Substitutions in a minibinder against Peptidase M54

A phenylalanine, the last of three in a row, sits where a strand gives way to a loop in Peptidase M54 from the TACK group of archaea. The surface around it is the target site for a helical minibinder of 90 residues. All structures here are computed models of the complex, and all binding outcomes are predictions drawn from them, not measurements.

Target sequence: MRRCLRVRIKGNCSEKLISALKIASEVVPELCFFFSDINSEYELIVGKEEPLKGASGLFDIPRKTAYVVELDGKYRLSRAILHEIGHMFGLSHCKNRNCVMNELSCLDDSYPELCHACRSTLREEIARSI

Starting binder: NDEEMAEALLSEVDAIKEEADEEDAKYIDEIQEKMKKYFEENGNQITEEQYDEILSMLKALKEKVKKKEGDVEQLVLMFLFDFEQVIKSN

The binder meets the target with helices 1 and 4. On helix 4, M78 rests on target C13 and F35, while F81 lies against target L21, K22, F33 and F35. Binder Q74, D82, Q85 and K88 form hydrogen bonds to the target backbone, and binder E84 pairs with target K22. From helix 1, M5 touches target F34 and I38. Each design is made from the best binder so far, called the parent, and is compared with it.

The first design, M5Q/A8K, is expected to bind about as well as the parent. On helix 1, glutamine at position 5 keeps the contact with target I38 but gives up target F34. Lysine at position 8 reaches farther than alanine, lying against target D37 and I38 and hydrogen bonding to the backbone of that aspartate. The loss and the gain may offset each other, and the starting binder remains the parent.

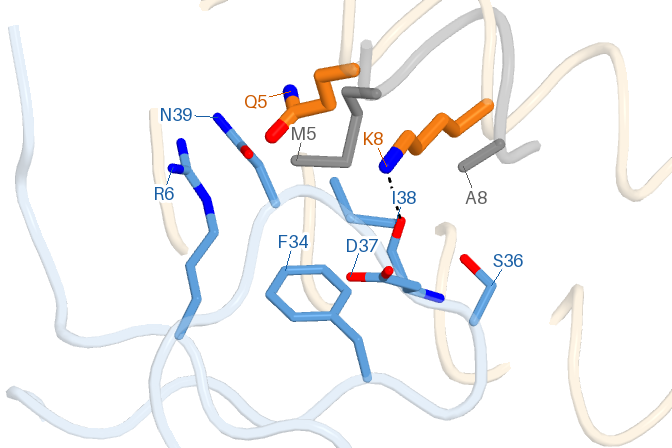
A8K and M5Q near target F34, D37 and I38, with old side chains in gray, new ones in orange and target residues in blue. Here and below, any dashes link polar atoms that lie close in one sampled model; only those that persist from model to model count as bonds in the text.

In the model, L77R/Q85N appears to leave binding neither better nor worse. Binder L77 only grazes the target, whereas arginine forms a salt bridge with target E15 and bonds to the backbone of target C13. Farther along helix 4, the shorter N85 leaves target F33 and F34 and makes a backbone hydrogen bond with target R2, while binder K88 loses its contacts. Despite some new contacts from helix 1, the trade seems even, and neither substitution is kept.

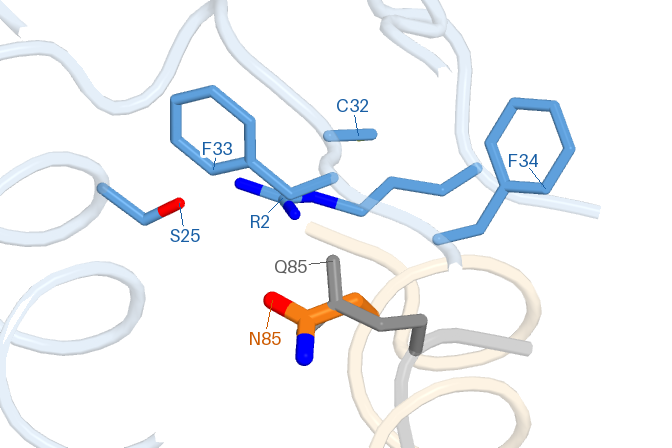
Q85N with target R2, S25, C32, F33 and F34.

With L77D/M78T in place, the binder is predicted to hold the target more loosely. Aspartate at position 77 only brushes target I18, and threonine still meets target C13 and F35 as methionine does. These contacts explain little, although a negative charge near target E15 or a shorter side chain at position 78 could be unfavorable. The parent stays.

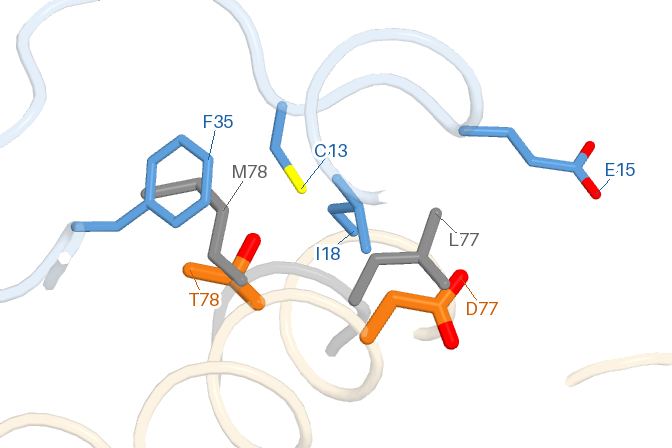
M78T and L77D beside target C13, E15, I18 and F35.

Predicted binding is improved for M5L/Q85I. Leucine at position 5 keeps target I38 and exchanges target F34 for M1. Isoleucine at position 85 sits on target F34, giving up the glutamine's hydrogen bond to the backbone of target F33, and binder K88 again lets go. Covering an aromatic ring with a nonpolar side chain may be worth more than those polar contacts, but neither substitution is tested alone. This design becomes the parent.

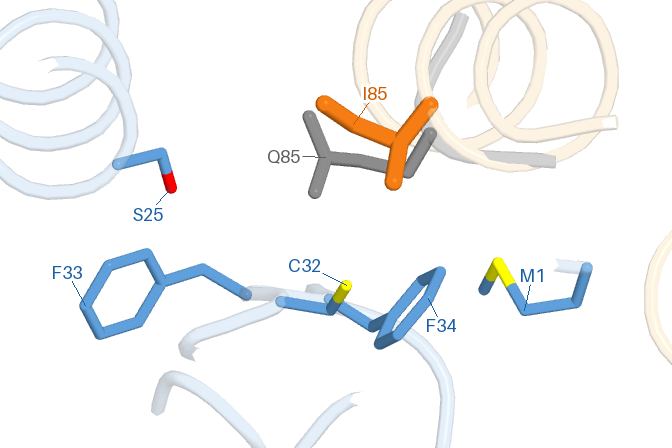
Q85I with target M1, S25, C32, F33 and F34.

According to the prediction, F81A/I85F binds worse than the new parent. Binder F81 spans a largely nonpolar patch formed by target I18, L21, K22, F33 and F35, of which alanine reaches only I18 and F35. The new ring at position 85 takes over the rest of the patch but abandons target F34. Moving the aromatic group one helical turn apparently cannot replace having both surfaces covered, so the pair is dropped.

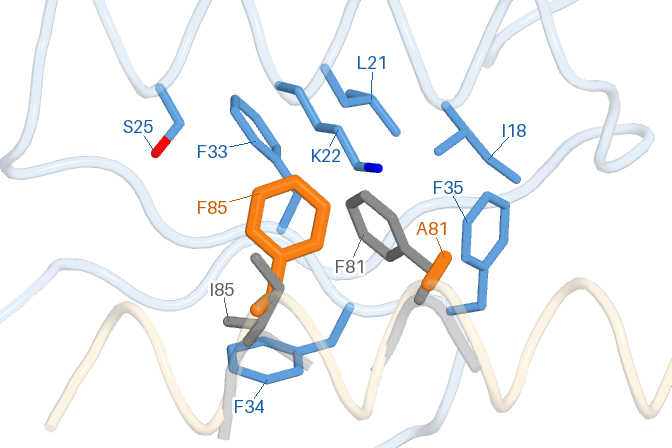
F81A and I85F among target I18, L21, K22, F33, F34 and F35.

With Q74E/D82S, binding is expected to fall far below that of the parent. Glutamate at position 74 still touches target C13. Binder D82, however, lies against target F34 and F35 and bonds to the backbone of target F35 and S36, whereas serine bonds to the backbone of target F33. The whole binder shifts, drawing helix 1 onto target F34 and pulling its own F81 off target F33 and F35. This suggests that the aspartate helps fix the binder's position, and the parent is retained.

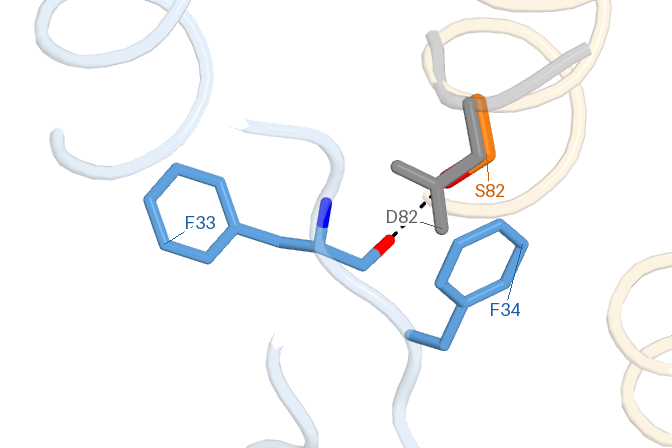
D82S near target F33 and F34, with the old binder laid onto the new pose.

The D2V/M78V design is predicted to show weaker binding than the parent. Binder D2 has only a glancing contact with target M1, and valine there makes no lasting one. At position 78, valine still meets target C13 and F35, so the contacts offer no clear cause. Like threonine, it is short and branches close to the backbone, which may suit this helical position poorly. Neither change is carried forward.

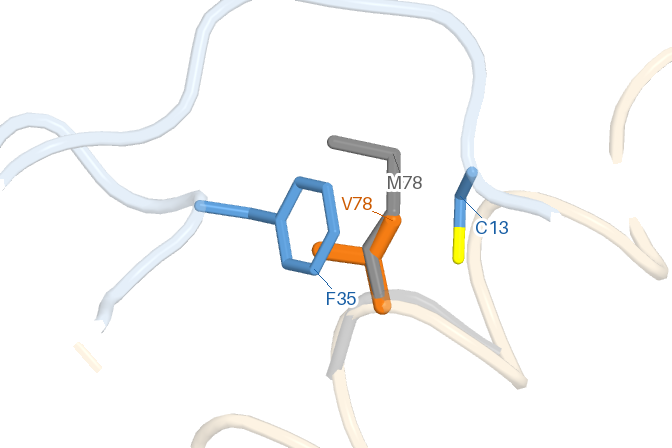
M78V against target C13 and F35.

In the model, L5Y/D82I appears to make the binder far worse at binding. No reliable arrangement of the complex emerges, so new contacts cannot be described. Isoleucine cannot reproduce the aspartate's hydrogen bonds to the target backbone, and tyrosine may be too bulky where leucine meets target M1 and I38. The design is set aside.

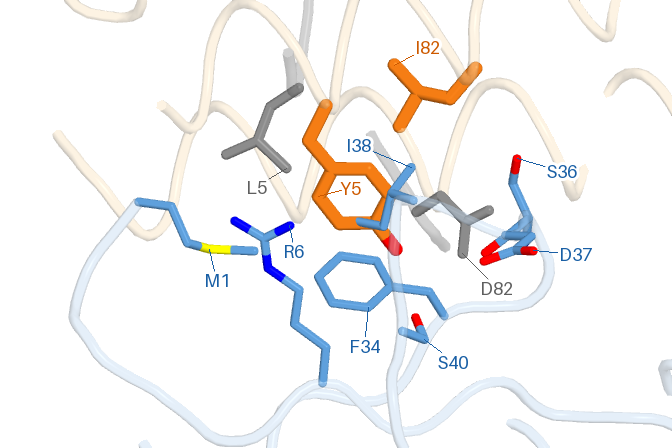
L5Y and D82I laid onto the earlier design's pose, near target M1, R6, F34, S36 and I38.

Once D82E/S89Q is introduced, the binder is predicted to bind much more loosely, and its placement is again uncertain. In the parent, S89 touches target M1 and shares a backbone hydrogen bond with target R2. Glutamate at position 82 preserves the charge but adds a methylene group, so if that substitution is responsible, reach matters as well as charge. The parent is unchanged.

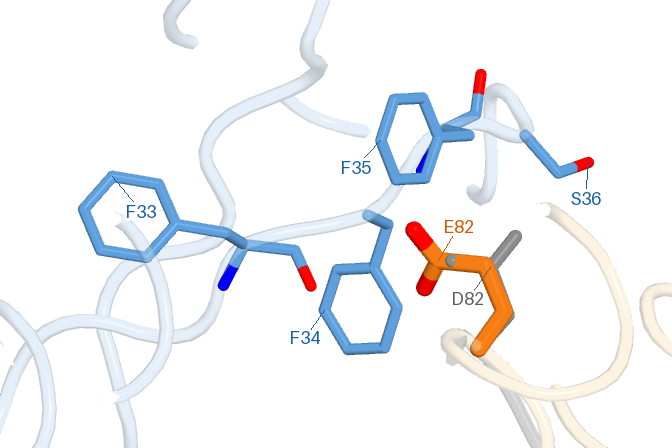
D82E laid onto the earlier design's pose, beside target F33, F34, F35 and S36.

Computed binding is severely impaired for E4K/D82Y. The model finds no dependable way to seat this design, which is discarded. Lysine puts a positive charge where binder E4 forms a salt bridge with target R6, and tyrosine puts a large ring where a small carboxylate meets the target backbone. Either could contribute.

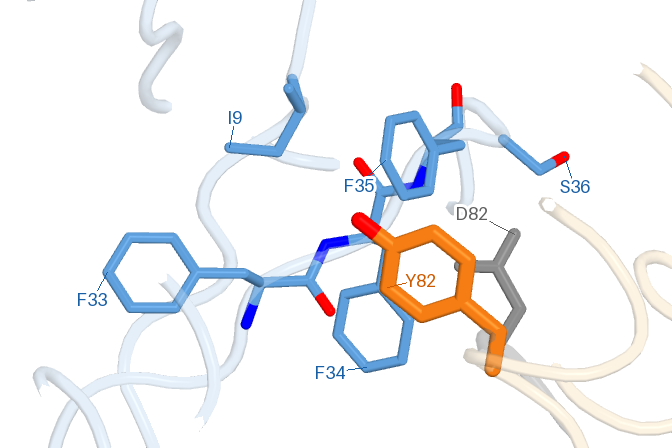
D82Y laid onto the earlier design's pose, with target I9, F33, F34, F35 and S36.

The prediction has E84Y/N90Q binding better than the parent. At position 84, a salt bridge with target K22 gives way to tyrosine packing against the same residue. Lysine has a long hydrocarbon stem that a ring can cover, and exposed salt bridges often contribute little, which may explain the gain. Glutamine at the binder's end loses the asparagine's bond to the backbone of target M1, while binder Q74 gains one to the backbone of target C13. Both substitutions pass into the parent.

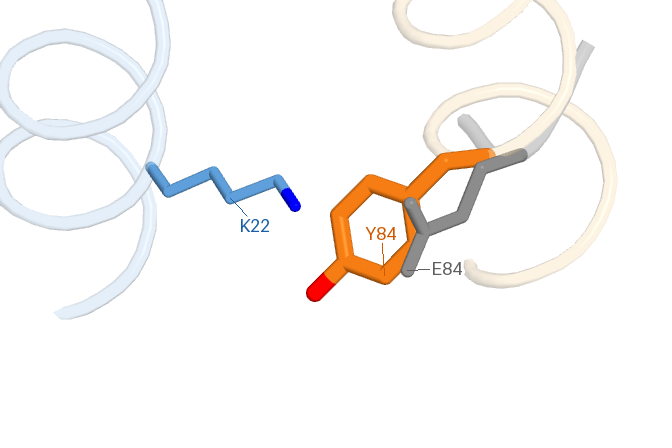
E84Y next to target K22.

With M78K/S89I, binding is expected to increase over the parent. Lysine keeps the methionine's contacts with target C13 and F35, plausibly because both side chains are long, flexible and unbranched. In this parent S89 only skims target R2, whereas isoleucine makes a backbone-to-backbone hydrogen bond with it and nestles against target C4 and C32. Binder K62 loses a salt bridge with target E15. The added nonpolar contact is a likely source of the gain, though it is not isolated, and this design becomes the parent.

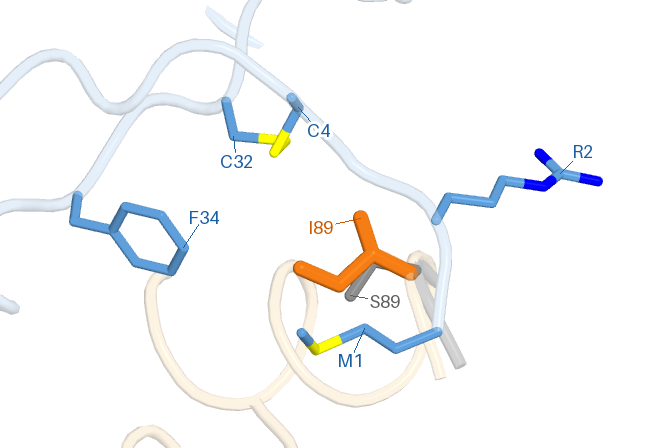
S89I among target M1, R2, C4, C32 and F34.

The L5I/D82F design is expected to bind far more weakly than the parent. Its modeled position is too uncertain to read contacts from. Exchanging leucine for its isomer beside target M1 is chemically mild, so suspicion falls on phenylalanine, whose ring cannot replace the aspartate's hydrogen bonds. Neither is kept.

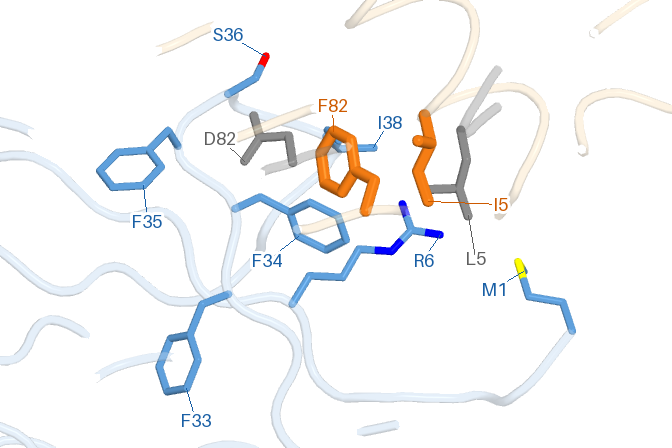
D82F and L5I laid onto the earlier design's pose, near target M1, F34, F35, S36 and I38.

In the model, E4S/Q90M appears to leave the binder worse at binding. Binder E4 pairs with target R6 and hydrogen bonds to target N39, but serine hardly reaches the arginine. Methionine at position 90 stays as marginal to target M1 as glutamine, and binder Q74 loses its bond to target N12. A new contact between binder V86 and target F34 seemingly fails to repay these polar losses, and the parent stands.

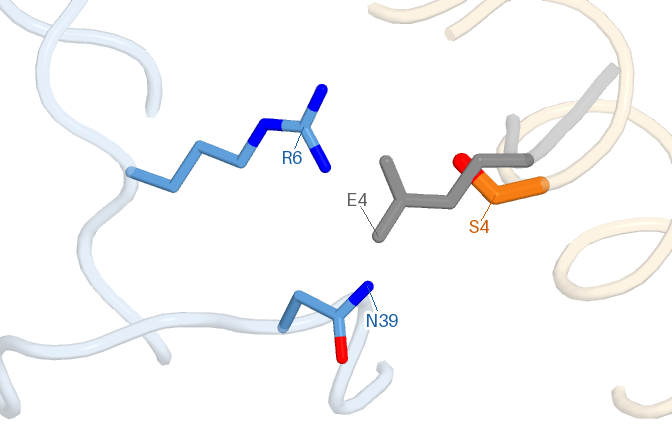
E4S with target R6 and N39.

Carrying E12T/Q74T, the binder is predicted to attach more loosely. Threonine at position 12 gains a hydrogen bond to target S36, which glutamate only brushes. At position 74, glutamine bonds to target N12 and the backbone of target C13, while threonine scarcely touches that loop. Binder L5 also leaves target M1. The shorter reach at position 74 is a plausible cause, and the pair is dropped.

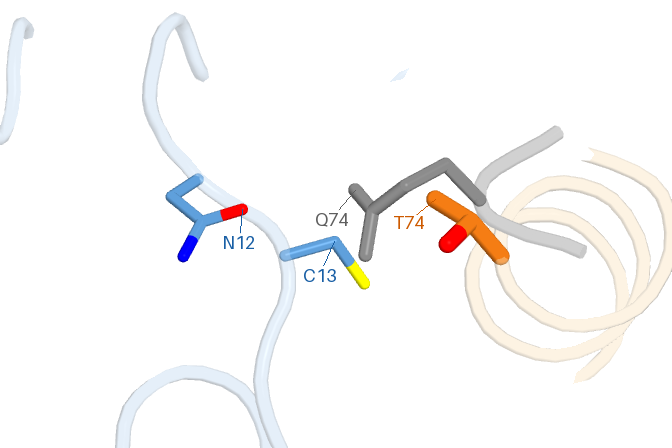
Q74T beside target N12 and C13.

Predicted binding is greatly impaired for F81Y/D82F. The complex has no trustworthy geometry, so any explanation rests on the parent's contacts. The pair brings a hydroxyl to the nonpolar patch around binder position 81 and removes the carboxylate that engages the backbone of target F35 and S36. The parent is retained.

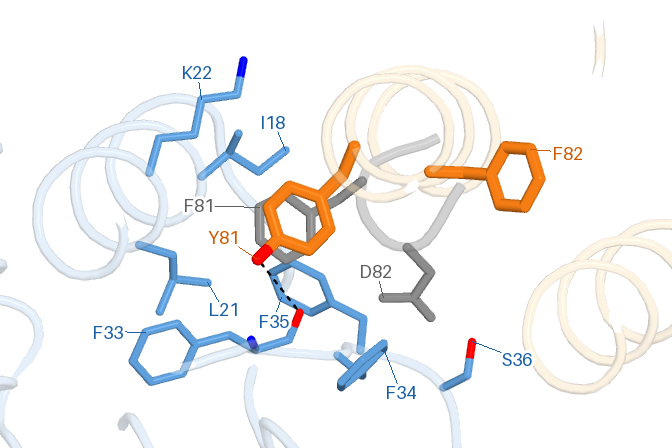
F81Y and D82F with target I18, L21, K22 and F33 through S36.

According to the prediction, F81Y/D82E binds far worse than the parent. Tyrosine keeps the phenylalanine's contacts and adds a bond to the backbone of target F33, while glutamate still bonds to the backbone of target F35 and S36. These contacts alone do not explain so large a drop. However, position 82 no longer touches target F34, and binder E4, L5 and Q74 lose contacts as K62 and L77 gain others. The longer side chains may seat the binder less well, and the design is set aside.

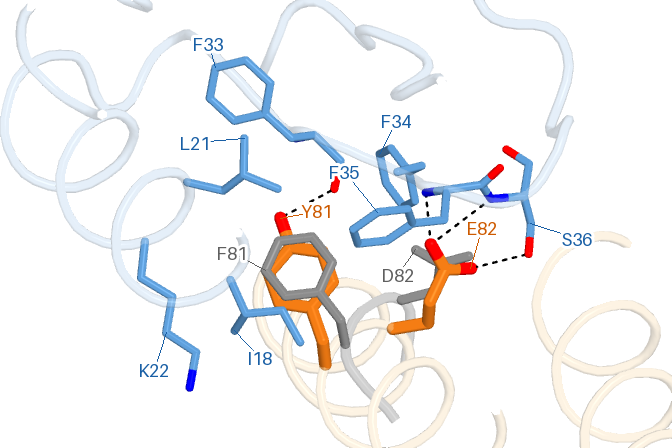
F81Y and D82E with target I18, L21, K22 and F33 through S36.

With A8V/K78L, binding is expected to decrease sharply. The model cannot place the binder with confidence, even though its D82 is intact. Valine may crowd the spot where alanine meets target I38, or branched leucine may fit target C13 and F35 less well than lysine does. The two effects cannot be separated, and the parent stays.

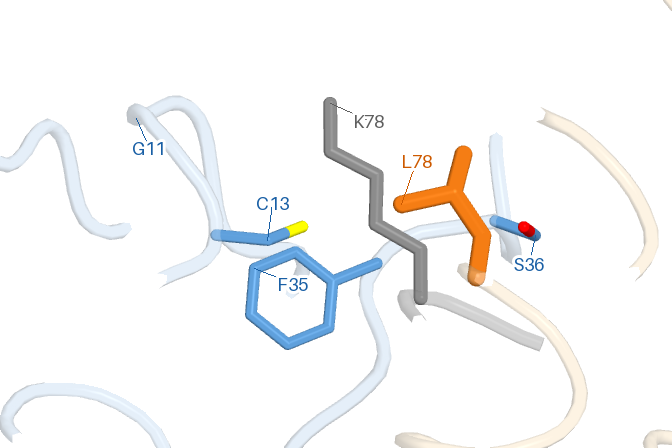
K78L near target G11, C13, F35 and S36.

The E12D/I85L design is predicted to bind more weakly than the parent. Aspartate gains a hydrogen bond to target S36, and leucine stays on target F34, which binder I89 now touches too. Elsewhere, binder L5 leaves target M1, binder Y84 leaves target K22, and binder I89 loses its backbone bond with target R2. Even conservative substitutions can apparently disturb other contacts, and these are not kept.

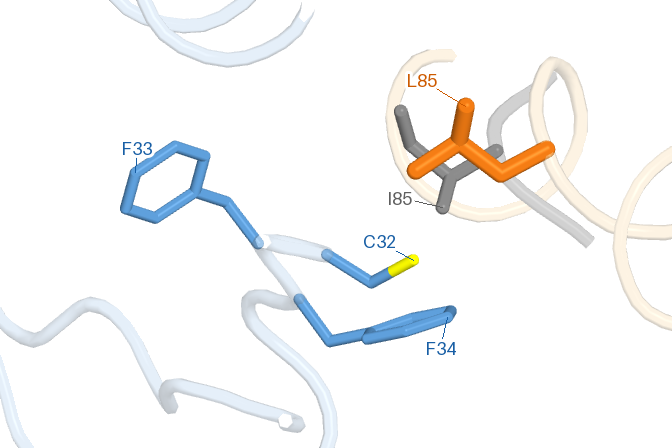
I85L beside target C32, F33 and F34.

The best design overall is M5L/M78K/E84Y/Q85I/S89I/N90Q. It is predicted to bind far better than the starting binder, and its interface is modeled with confidence.

Final binder: NDEELAEALLSEVDAIKEEADEEDAKYIDEIQEKMKKYFEENGNQITEEQYDEILSMLKALKEKVKKKEGDVEQLVLKFLFDFYIVIKIQ

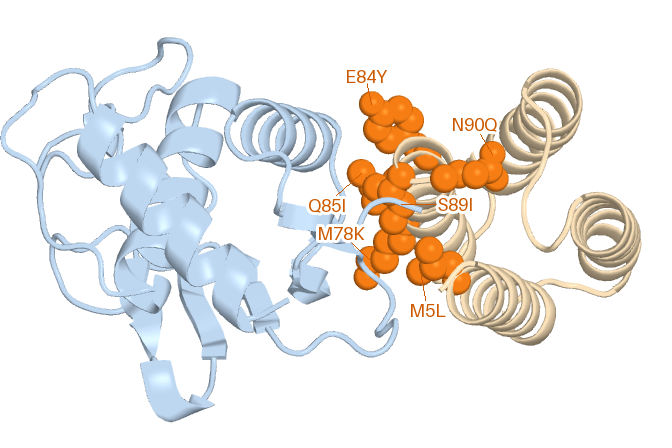
The final complex, with the target in pale blue, the binder in pale orange and the side chains that differ from the start as orange spheres.

The predictions favor a binder whose helix 4 combines nonpolar packing with well-placed hydrogen bonds to the target backbone. The clearest preference is for aspartate at position 82, facing the backbone of target F35 and S36. Every design that replaces it, even with glutamate, is predicted to bind far worse, although each also carries a second substitution. Around it, the favored binder residues are phenylalanine at 81 in the patch around target L21, F33 and F35, tyrosine at 84 on target K22, isoleucine at 85 on target F34, and isoleucine at 89 against target C4 and C32.

Toward target N12 and C13, the models favor the reach of glutamine at binder position 74 and a long, unbranched side chain such as lysine or methionine at 78. On helix 1 they favor glutamate at 4 opposite target R6, leucine at 5 on target M1 and alanine at 8 on target I38. Because the substitutions come in pairs, these preferences are inferences. The changes they argue against are replacing the aspartate at 82, removing the ring at 81, introducing branching at 78 and shortening the polar side chains at 4 and 74.